Engineer: The target is a bacterial DinB superfamily protein: MDNKKILNQFNKKANEWLVDLRMMDEEVIQIKPSETSWSISEVYDHVMRVARSYQIPNLQKSVTELAKRKKRKNKYGIAIFDLGYRKDVHIKMEKFPKPLVEAFTPAKRDKRDLVKDFLSFIKEVNELQDILEKSGKDHKQYHFMFGDINTREWFSLIELHIWLHDKQKAKIKRYIETKELCIEC

The starting minibinder is: MKFKDVDVEKLNYEVEIDNDGNYFVIVEDEDESIGLFAFYVNDKLAKVSLFNDDLGFKQETAESLSELDDEEREYAKKVIEIAEKKVEEAKQ

Structure prediction before any mutation:
């Protein structure tokens, strides 16, 4: 998938998330389905944290002269990026390197701050387009989960990650809708 | 080690069949340094990726074996023959 298609798919989903966030009340976005589950606000924060703390910095590093390497993707990277096999890839966060667990763990955010920040996030992702135009297949940076992946593959992870969490977001919304219908009893 | 020198009978073969009836074959040596992964749609090879770390971390991905060079193609043919037998066993 080329960079333009990836960006268009990201923008489509991210703008849907922005509209959804604006439509939900402050109280709704803070509802956690269980003590161990994230709220809507935490899902949004998580997506932005992963992108800003890990994906974008490593995408940027991949295009430097010092980042050129001949190492390869591991079996998970080959399956996802080269073969398009995206089902049943589940790695629990507690098995991630400890600094990444800390960086990826979301915090609760109020609605006004989250809307402003998510708008900024969409802009930040779209601004990566110039970096992508300068990249080649040998511009790589190590990813703890996928091995040495190139700049386009780093960029595709930003898009993939929001689409992955879209299913989680939908489950939380269904829980909230079911609870609201029951409250009138 | 070059692809032609690999004893394909000693590789590790794993098969994963997805919910849509497509299947993913993972073939690698014990060190995960030489291998071949394949994705099948409707019992036909859709994509193949092969790798060899001893050749400068070489990795090639193709939609058909004809896209591979001669040595890669012969290696892939041997591996796929064994993998397809294991897939047939897994369907039973």
């Amino acid at each position: 998938m080329d960079n333009k298609k990836i960006l268009n798919q990201f923008n489509k989903k991210a703008n849907e998330w922005l509209v959804d966030l604006r439509m939900m009340d402050e109280e709704v976005i803070q509802i956690k389905p269980s003590e161990t589950s994230w709220s809507i606000s935490e899902v949004y924060d998580h997506v932005m944290r992963v992108a800003r703390s890990y994906q974008i910095p490593n995408l940027q590093k991949s295009v430097t002269e010092l980042a050129k390497r001949k190492k390869r993707k591991n079996k998970y990277g080959i399956a996802i990026f080269d073969l398009g096999y995206r089902k049943d890839v589940h790695i629990k966060m507690e098995k991630f390197p400890k600094p990444l667990v800390e960086a990826f763990t979301p915090a609760k955010r109020d609605k006004r701050d989250l809307v402003k920040d998510f708008l900024s996030f969409i802009k930040e992702v779209n601004e990566l387009q110039d970096i992508l135009e300068k990249s080649g297949k040998d511009h790589k940076q190590y990813h703890f989960m996928f091995g040495d992946i190139n700049t386009r593959e780093w960029f595709s992870l930003i898009e993939l990650h929001i689409w992955l969490h879209d299913k989680q977001k939908a489950k939380i919304k269904r829980y909230i809708e079911t609870k609201e219908l029951c409250i009138e009893c | 080690m070059k692809f032609k020198d690999v004893d394909v009978e000693k590789l590790n073969y794993e098969v994963e069949i997805d919910n849509d009836g497509n299947y993913f074959v993972i073939v690698e040596d014990e060190d995960e340094s030489i291998g071949l992964f394949a994705f099948y749609v409707n019992d036909k090879l859709a994509k193949v990726s092969l790798f060899n770390d001893d050749l400068g971390f070489k990795q090639e991905t193709a939609e058909s074996l004809s896209e591979l060079d001669d040595e890669e193609r012969e290696y892939a043919k041997k591996v796929i023959e064994i993998a397809e037998k294991k897939v047939e066993e897994a369907k039973q």

Analyst: All structures and outcomes here are computed predictions about the binding interface, not measurements.

Engineer: Binder Glu32 salt-bridges target Lys75 and makes a backbone hydrogen bond to Arg72, while binder Gly56 grazes target Lys70. Does E32A/G56Y compromise recognition?

Analyst: Yes, predicted recognition is compromised. The mutant cannot be placed reliably, so its contacts are unknown. Losing the salt bridge may contribute.

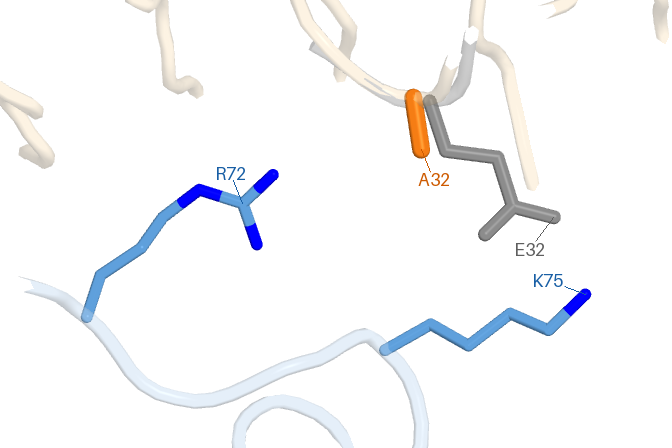
E32A overlaid on the baseline pose, with the old side chain gray, the new one orange, and target Arg72 and Lys75 blue. Each close-up shows one of several predicted models, with close polar atoms joined by dashes; the text goes by what most predictions agree on, which may be fewer bonds.

Engineer: Binder Lys47 rests on target Leu83, and binder Ser49 skims Ile78, Asp82 and Leu83. Does K47L/S49F leave binding intact?

Analyst: No, it impairs predicted binding. No dependable binding geometry emerges, so contacts cannot explain why.

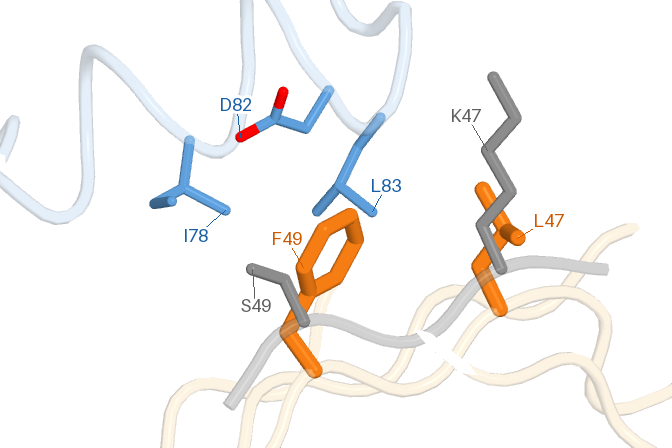
K47L/S49F beside target Ile78, Asp82 and Leu83.

Engineer: Binder Glu16 hydrogen-bonds to target Tyr85, and binder Gly56 lies just within reach of Lys70. Does E16D/G56E strengthen or weaken the complex?

Analyst: It weakens the modelled complex. The binder's placement is again uncertain, leaving the cause open.

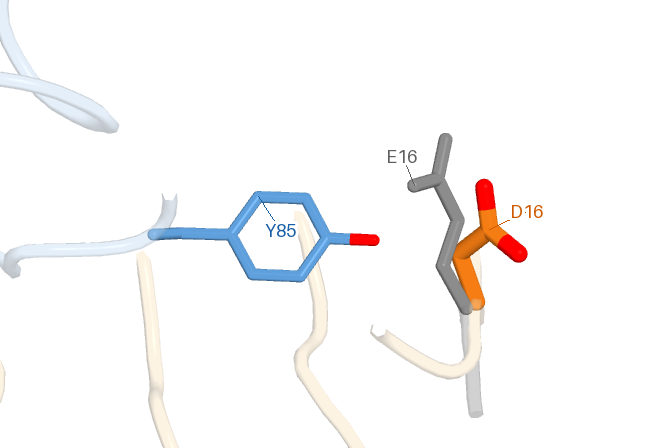
E16D overlaid on the baseline pose, near target Tyr85.

Engineer: On neighboring binder strands, Phe37 contacts target Lys75 and Ile78, and Val48 brushes target Leu83. Tighter or looser after F37V/V48F?

Analyst: Far tighter, by prediction, making this the baseline. Val37 keeps both contacts and adds Leu83, which Phe48 still only brushes. Binder Ile26 and Glu28 now pack against Lys75, and binder Phe39 against Leu83. The smaller valine may let the sheet settle closer, though neither mutation is tested alone.

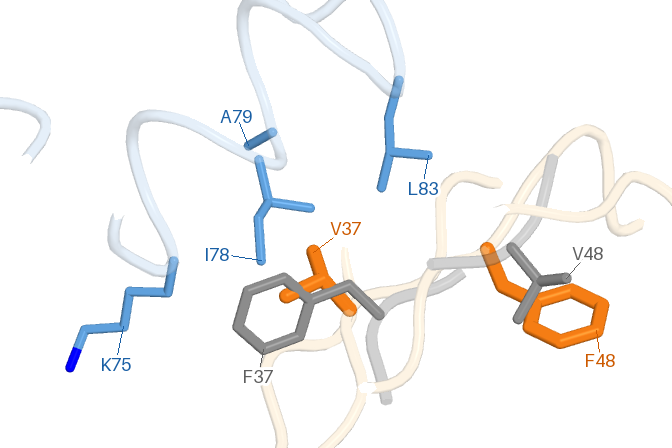
F37V/V48F with target Lys75, Ile78, Ala79 and Leu83.

Engineer: Binder Ile26 touches target Lys75, and binder Phe57, in a loop, lies against Lys70 and Lys71. Does I26Q/F57Q compromise recognition?

Analyst: Yes, predicted recognition suffers badly. Both glutamines keep those contacts, with Gln26 adding target Tyr76 and Gln57 hydrogen-bonding to Arg72's backbone. Lys75 trades its salt bridge with binder Glu32 for one with Glu14. Polar amides probably replace hydrophobic packing poorly.

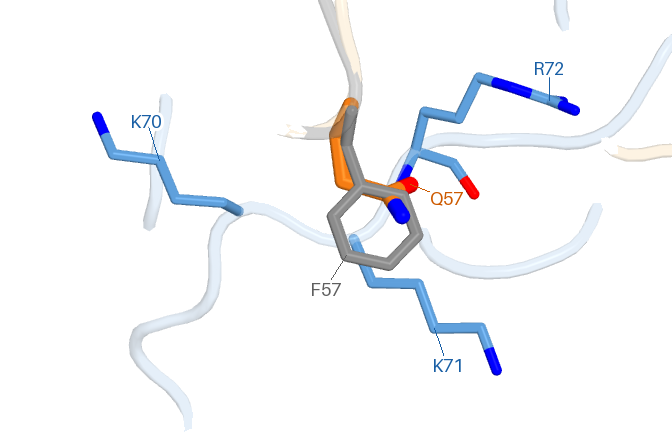
F57Q beside target Lys70, Lys71 and Arg72.

Engineer: Binder Glu16 hydrogen-bonds to target Tyr85, and binder Glu28 salt-bridges Lys75. Does E16Y/E28Q leave binding intact?

Analyst: No, computed binding is impaired. Tyr16 finds no lasting partner, and Gln28 touches Lys75 without pairing charges. Binder Glu14 picks up a bridge to Lys75, apparently too little compensation.

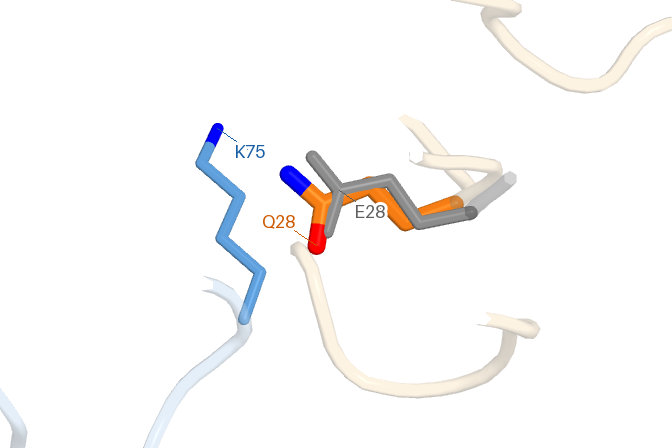
E28Q next to target Lys75.

Engineer: Binder Phe39 sits against target Leu83, and binder Phe51 against Arg72 and Ile78. Does F39V/F51E strengthen or weaken the complex?

Analyst: It greatly weakens the predicted complex. Both positions keep their partners, with Val39 adding target Tyr85 and Glu51 adding Lys75. However, binder Phe24 loses Leu83, and binder Glu32 loses its bonds to Arg72 and Lys75. Putting a carboxylate against hydrophobic Ile78 is probably costly.

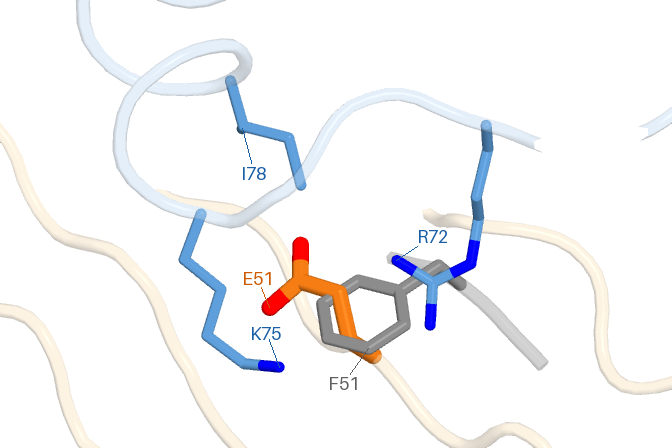
F51E with target Arg72, Lys75 and Ile78.

Engineer: Binder Glu16 bonds to target Tyr85, and binder Ile26 reaches only Lys75. Tighter or looser after E16D/I26F?

Analyst: Tighter in the prediction, and it becomes the baseline. Asp16 keeps Tyr85 and salt-bridges target Lys87, while Phe26 spans target Lys75, Tyr76 and Ala79. Binder Asn19 gains a backbone hydrogen bond with target Arg86, and binder Glu14 replaces Glu32 in bridging Lys75. Broader helix packing and the new charge pair may both help. E16D fared worse alongside G56E, so context seems to matter.

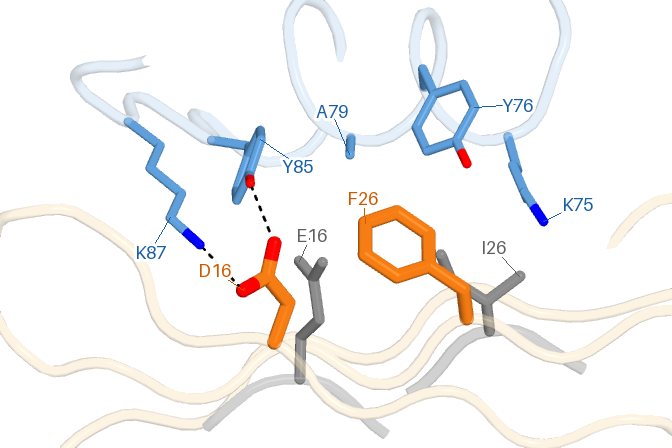
E16D/I26F with target Lys75, Tyr76, Ala79, Tyr85 and Lys87.

Engineer: Binder Phe51 covers target Arg72 and Ile78, and binder Asp53 salt-bridges that arginine. Does F51E/D53E compromise recognition?

Analyst: Yes, severely, according to the prediction. Glu51 only grazes target Lys73 and Ile78, Glu53 loses the salt bridge, and binder Glu32 lets go of Arg72. Extra negative charge apparently cannot replace a close fit around that arginine.

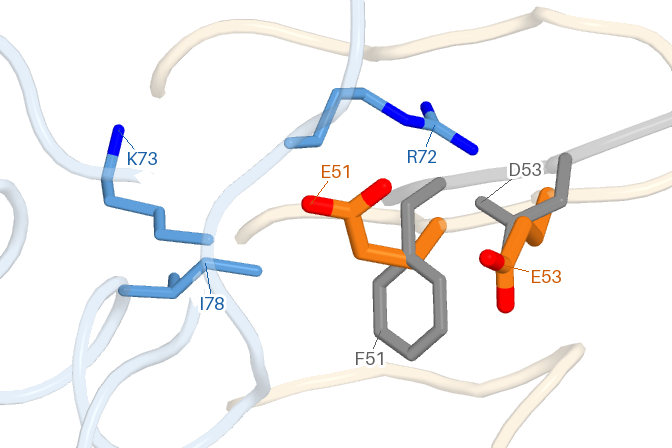
F51E/D53E near target Arg72, Lys73 and Ile78.

Engineer: Binder Phe51 has those same partners, and Gly56 has no consistent one. Does F51M/G56D leave binding intact?

Analyst: Yes, predicted binding is essentially untouched, and the baseline stays. Met51 holds target Arg72 and Ile78 and adds Lys75, while Asp56 remains unengaged. This suggests position 51 needs hydrophobic bulk more than an aromatic ring.

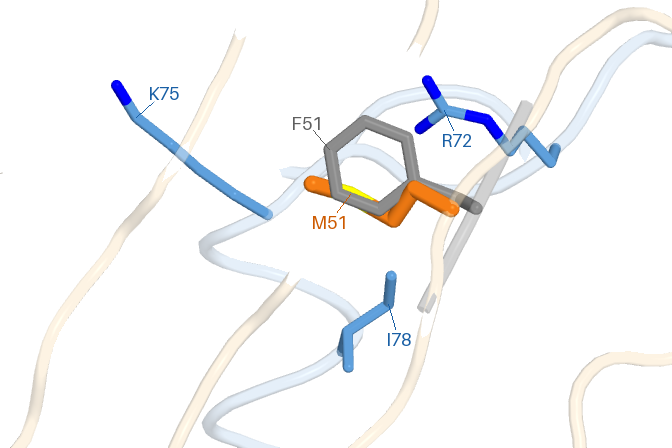
F51M beside target Arg72, Lys75 and Ile78.

Engineer: Binder Glu32's backbone bonds to target Arg72, and binder Phe57 leans on Lys71 and Arg72. Does E32W/F57E strengthen or weaken the complex?

Analyst: It weakens the modelled complex. Trp32 keeps the backbone bond and touches target Lys75, while Glu57 contacts Lys70 and Lys71. Losing the ring against these long basic side chains is a plausible cause, though tryptophan could share the blame.

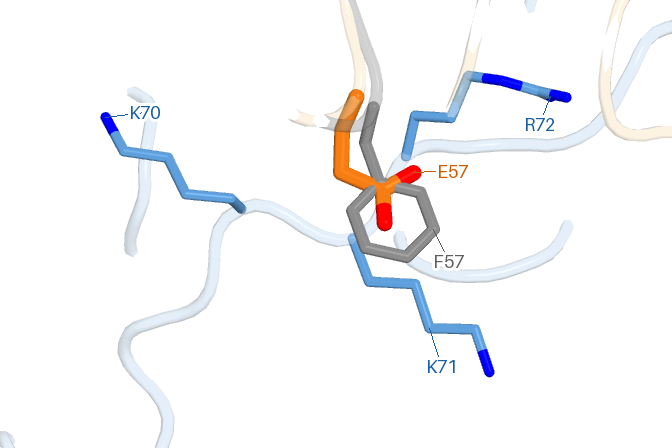
F57E with target Lys70, Lys71 and Arg72.

Engineer: Binder Phe51 lies on target Arg72 and Ile78, while binder Thr61 scarcely reaches Asp82 and Leu83. Tighter or looser after F51R/T61K?

Analyst: Much looser, as computed. Lys61 packs against Leu83, but Arg51 brings positive charge close to Arg72. Repulsion likely compounds the loss of hydrophobic packing.

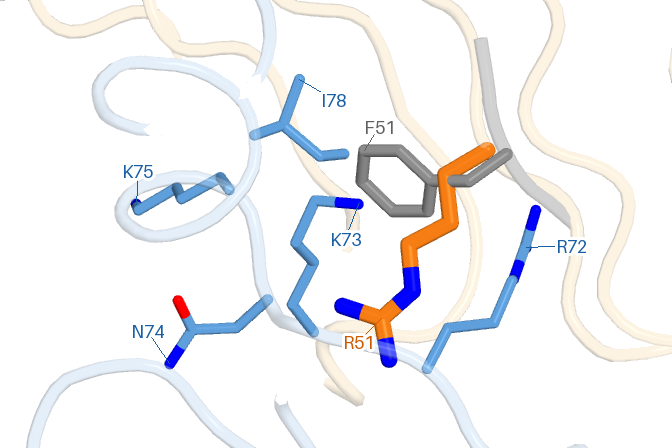
F51R with target Arg72, Lys73, Asn74, Lys75 and Ile78.

Engineer: Binder Phe39 contacts target Leu83. Binder Gln59 touches Ile78 and hydrogen-bonds to Lys73 and Asp82. Does F39K/Q59E compromise recognition?

Analyst: No, predicted recognition improves, giving a new baseline. Lys39 hydrogen-bonds to Leu83's backbone, and Glu59 salt-bridges Lys73 while keeping Ile78. Together these seem to outweigh the like charges of Glu59 and target Asp82 sitting close.

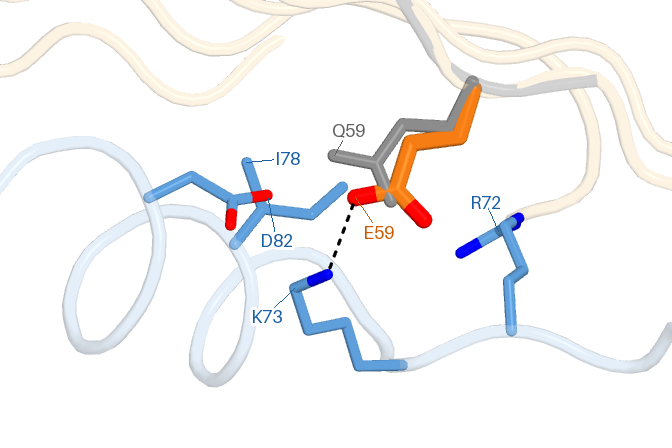
Q59E among target Arg72, Lys73, Ile78 and Asp82.

Engineer: Binder Ser49 skims target Ile78, Asp82 and Leu83, and binder Phe51 covers Arg72 and Ile78. Does S49F/F51Q leave binding intact?

Analyst: No, it impairs expected binding. Phe49 packs against the residues serine skimmed, but Gln51 loses Ile78, and binder Phe57 loses Lys70 and Lys71. Those losses may outweigh the new packing.

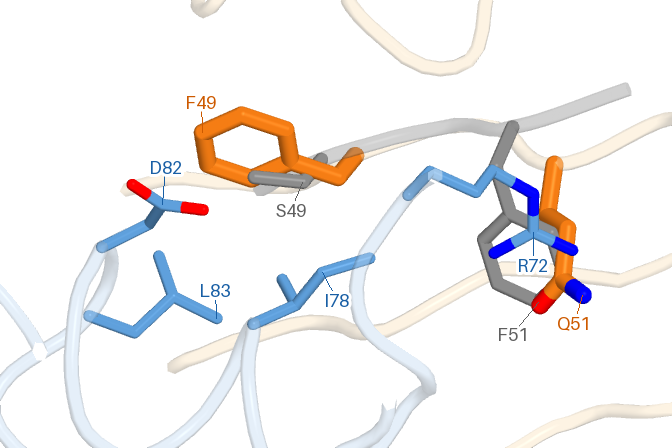
S49F/F51Q beside target Arg72, Ile78, Asp82 and Leu83.

Engineer: Binder Asp18 touches target Tyr85, and binder Glu59 bridges Lys73 beside Ile78 and Asp82. Does D18W/E59Y strengthen or weaken the complex?

Analyst: Neither, in the prediction, so the baseline stands. Trp18 spreads across target Tyr85, Arg86 and Lys87, and Tyr59 hydrogen-bonds to Asp82. But the Lys73 bridge disappears, as does binder Asn19's hold on target Arg86 through Asp88. Gains and losses probably cancel.

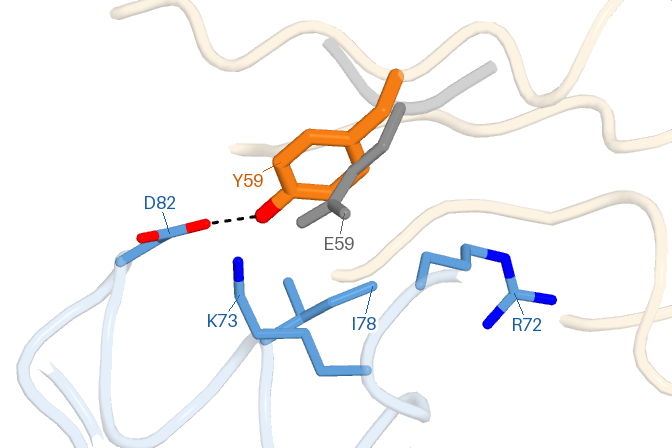
E59Y among target Arg72, Lys73, Ile78 and Asp82.

Engineer: Which design is best overall?

Analyst: The one carrying E16D/I26F/F37V/F39K/V48F/Q59E, predicted to bind far better than the start: MKFKDVDVEKLNYEVDIDNDGNYFVFVEDEDESIGLVAKYVNDKLAKFSLFNDDLGFKEETAESLSELDDEEREYAKKVIEIAEKKVEEAKQ

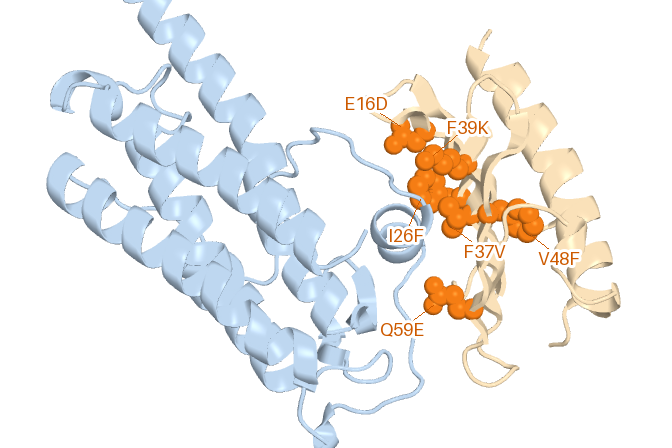
The final complex, with the target pale blue, the binder pale orange and side chains that differ from the start as orange spheres.

Engineer: What does this target want from a binder?

Analyst: The predictions favor hydrophobic packing on the target helix from Lys75 to Leu83, using aromatic binder residues at 24 and 26, a compact valine at 37, and phenylalanine or methionine at 51. Binder Phe57 extends that packing onto the basic loop from Lys70 to Arg72.

Around this core, they favor acids paired with the target's basic residues: binder Glu14 and Glu28 with Lys75, Asp16 with Lys87, Asp53 with Arg72, and Glu59 with Lys73. Binder Asn19 and Lys39 add hydrogen bonds to the target's backbone.

They disfavor charged or polar replacements at binder positions 51 and 57, glutamine at 26, and removing the charge at 28. Because the mutations come in pairs, each preference is an inference, best supported at position 51.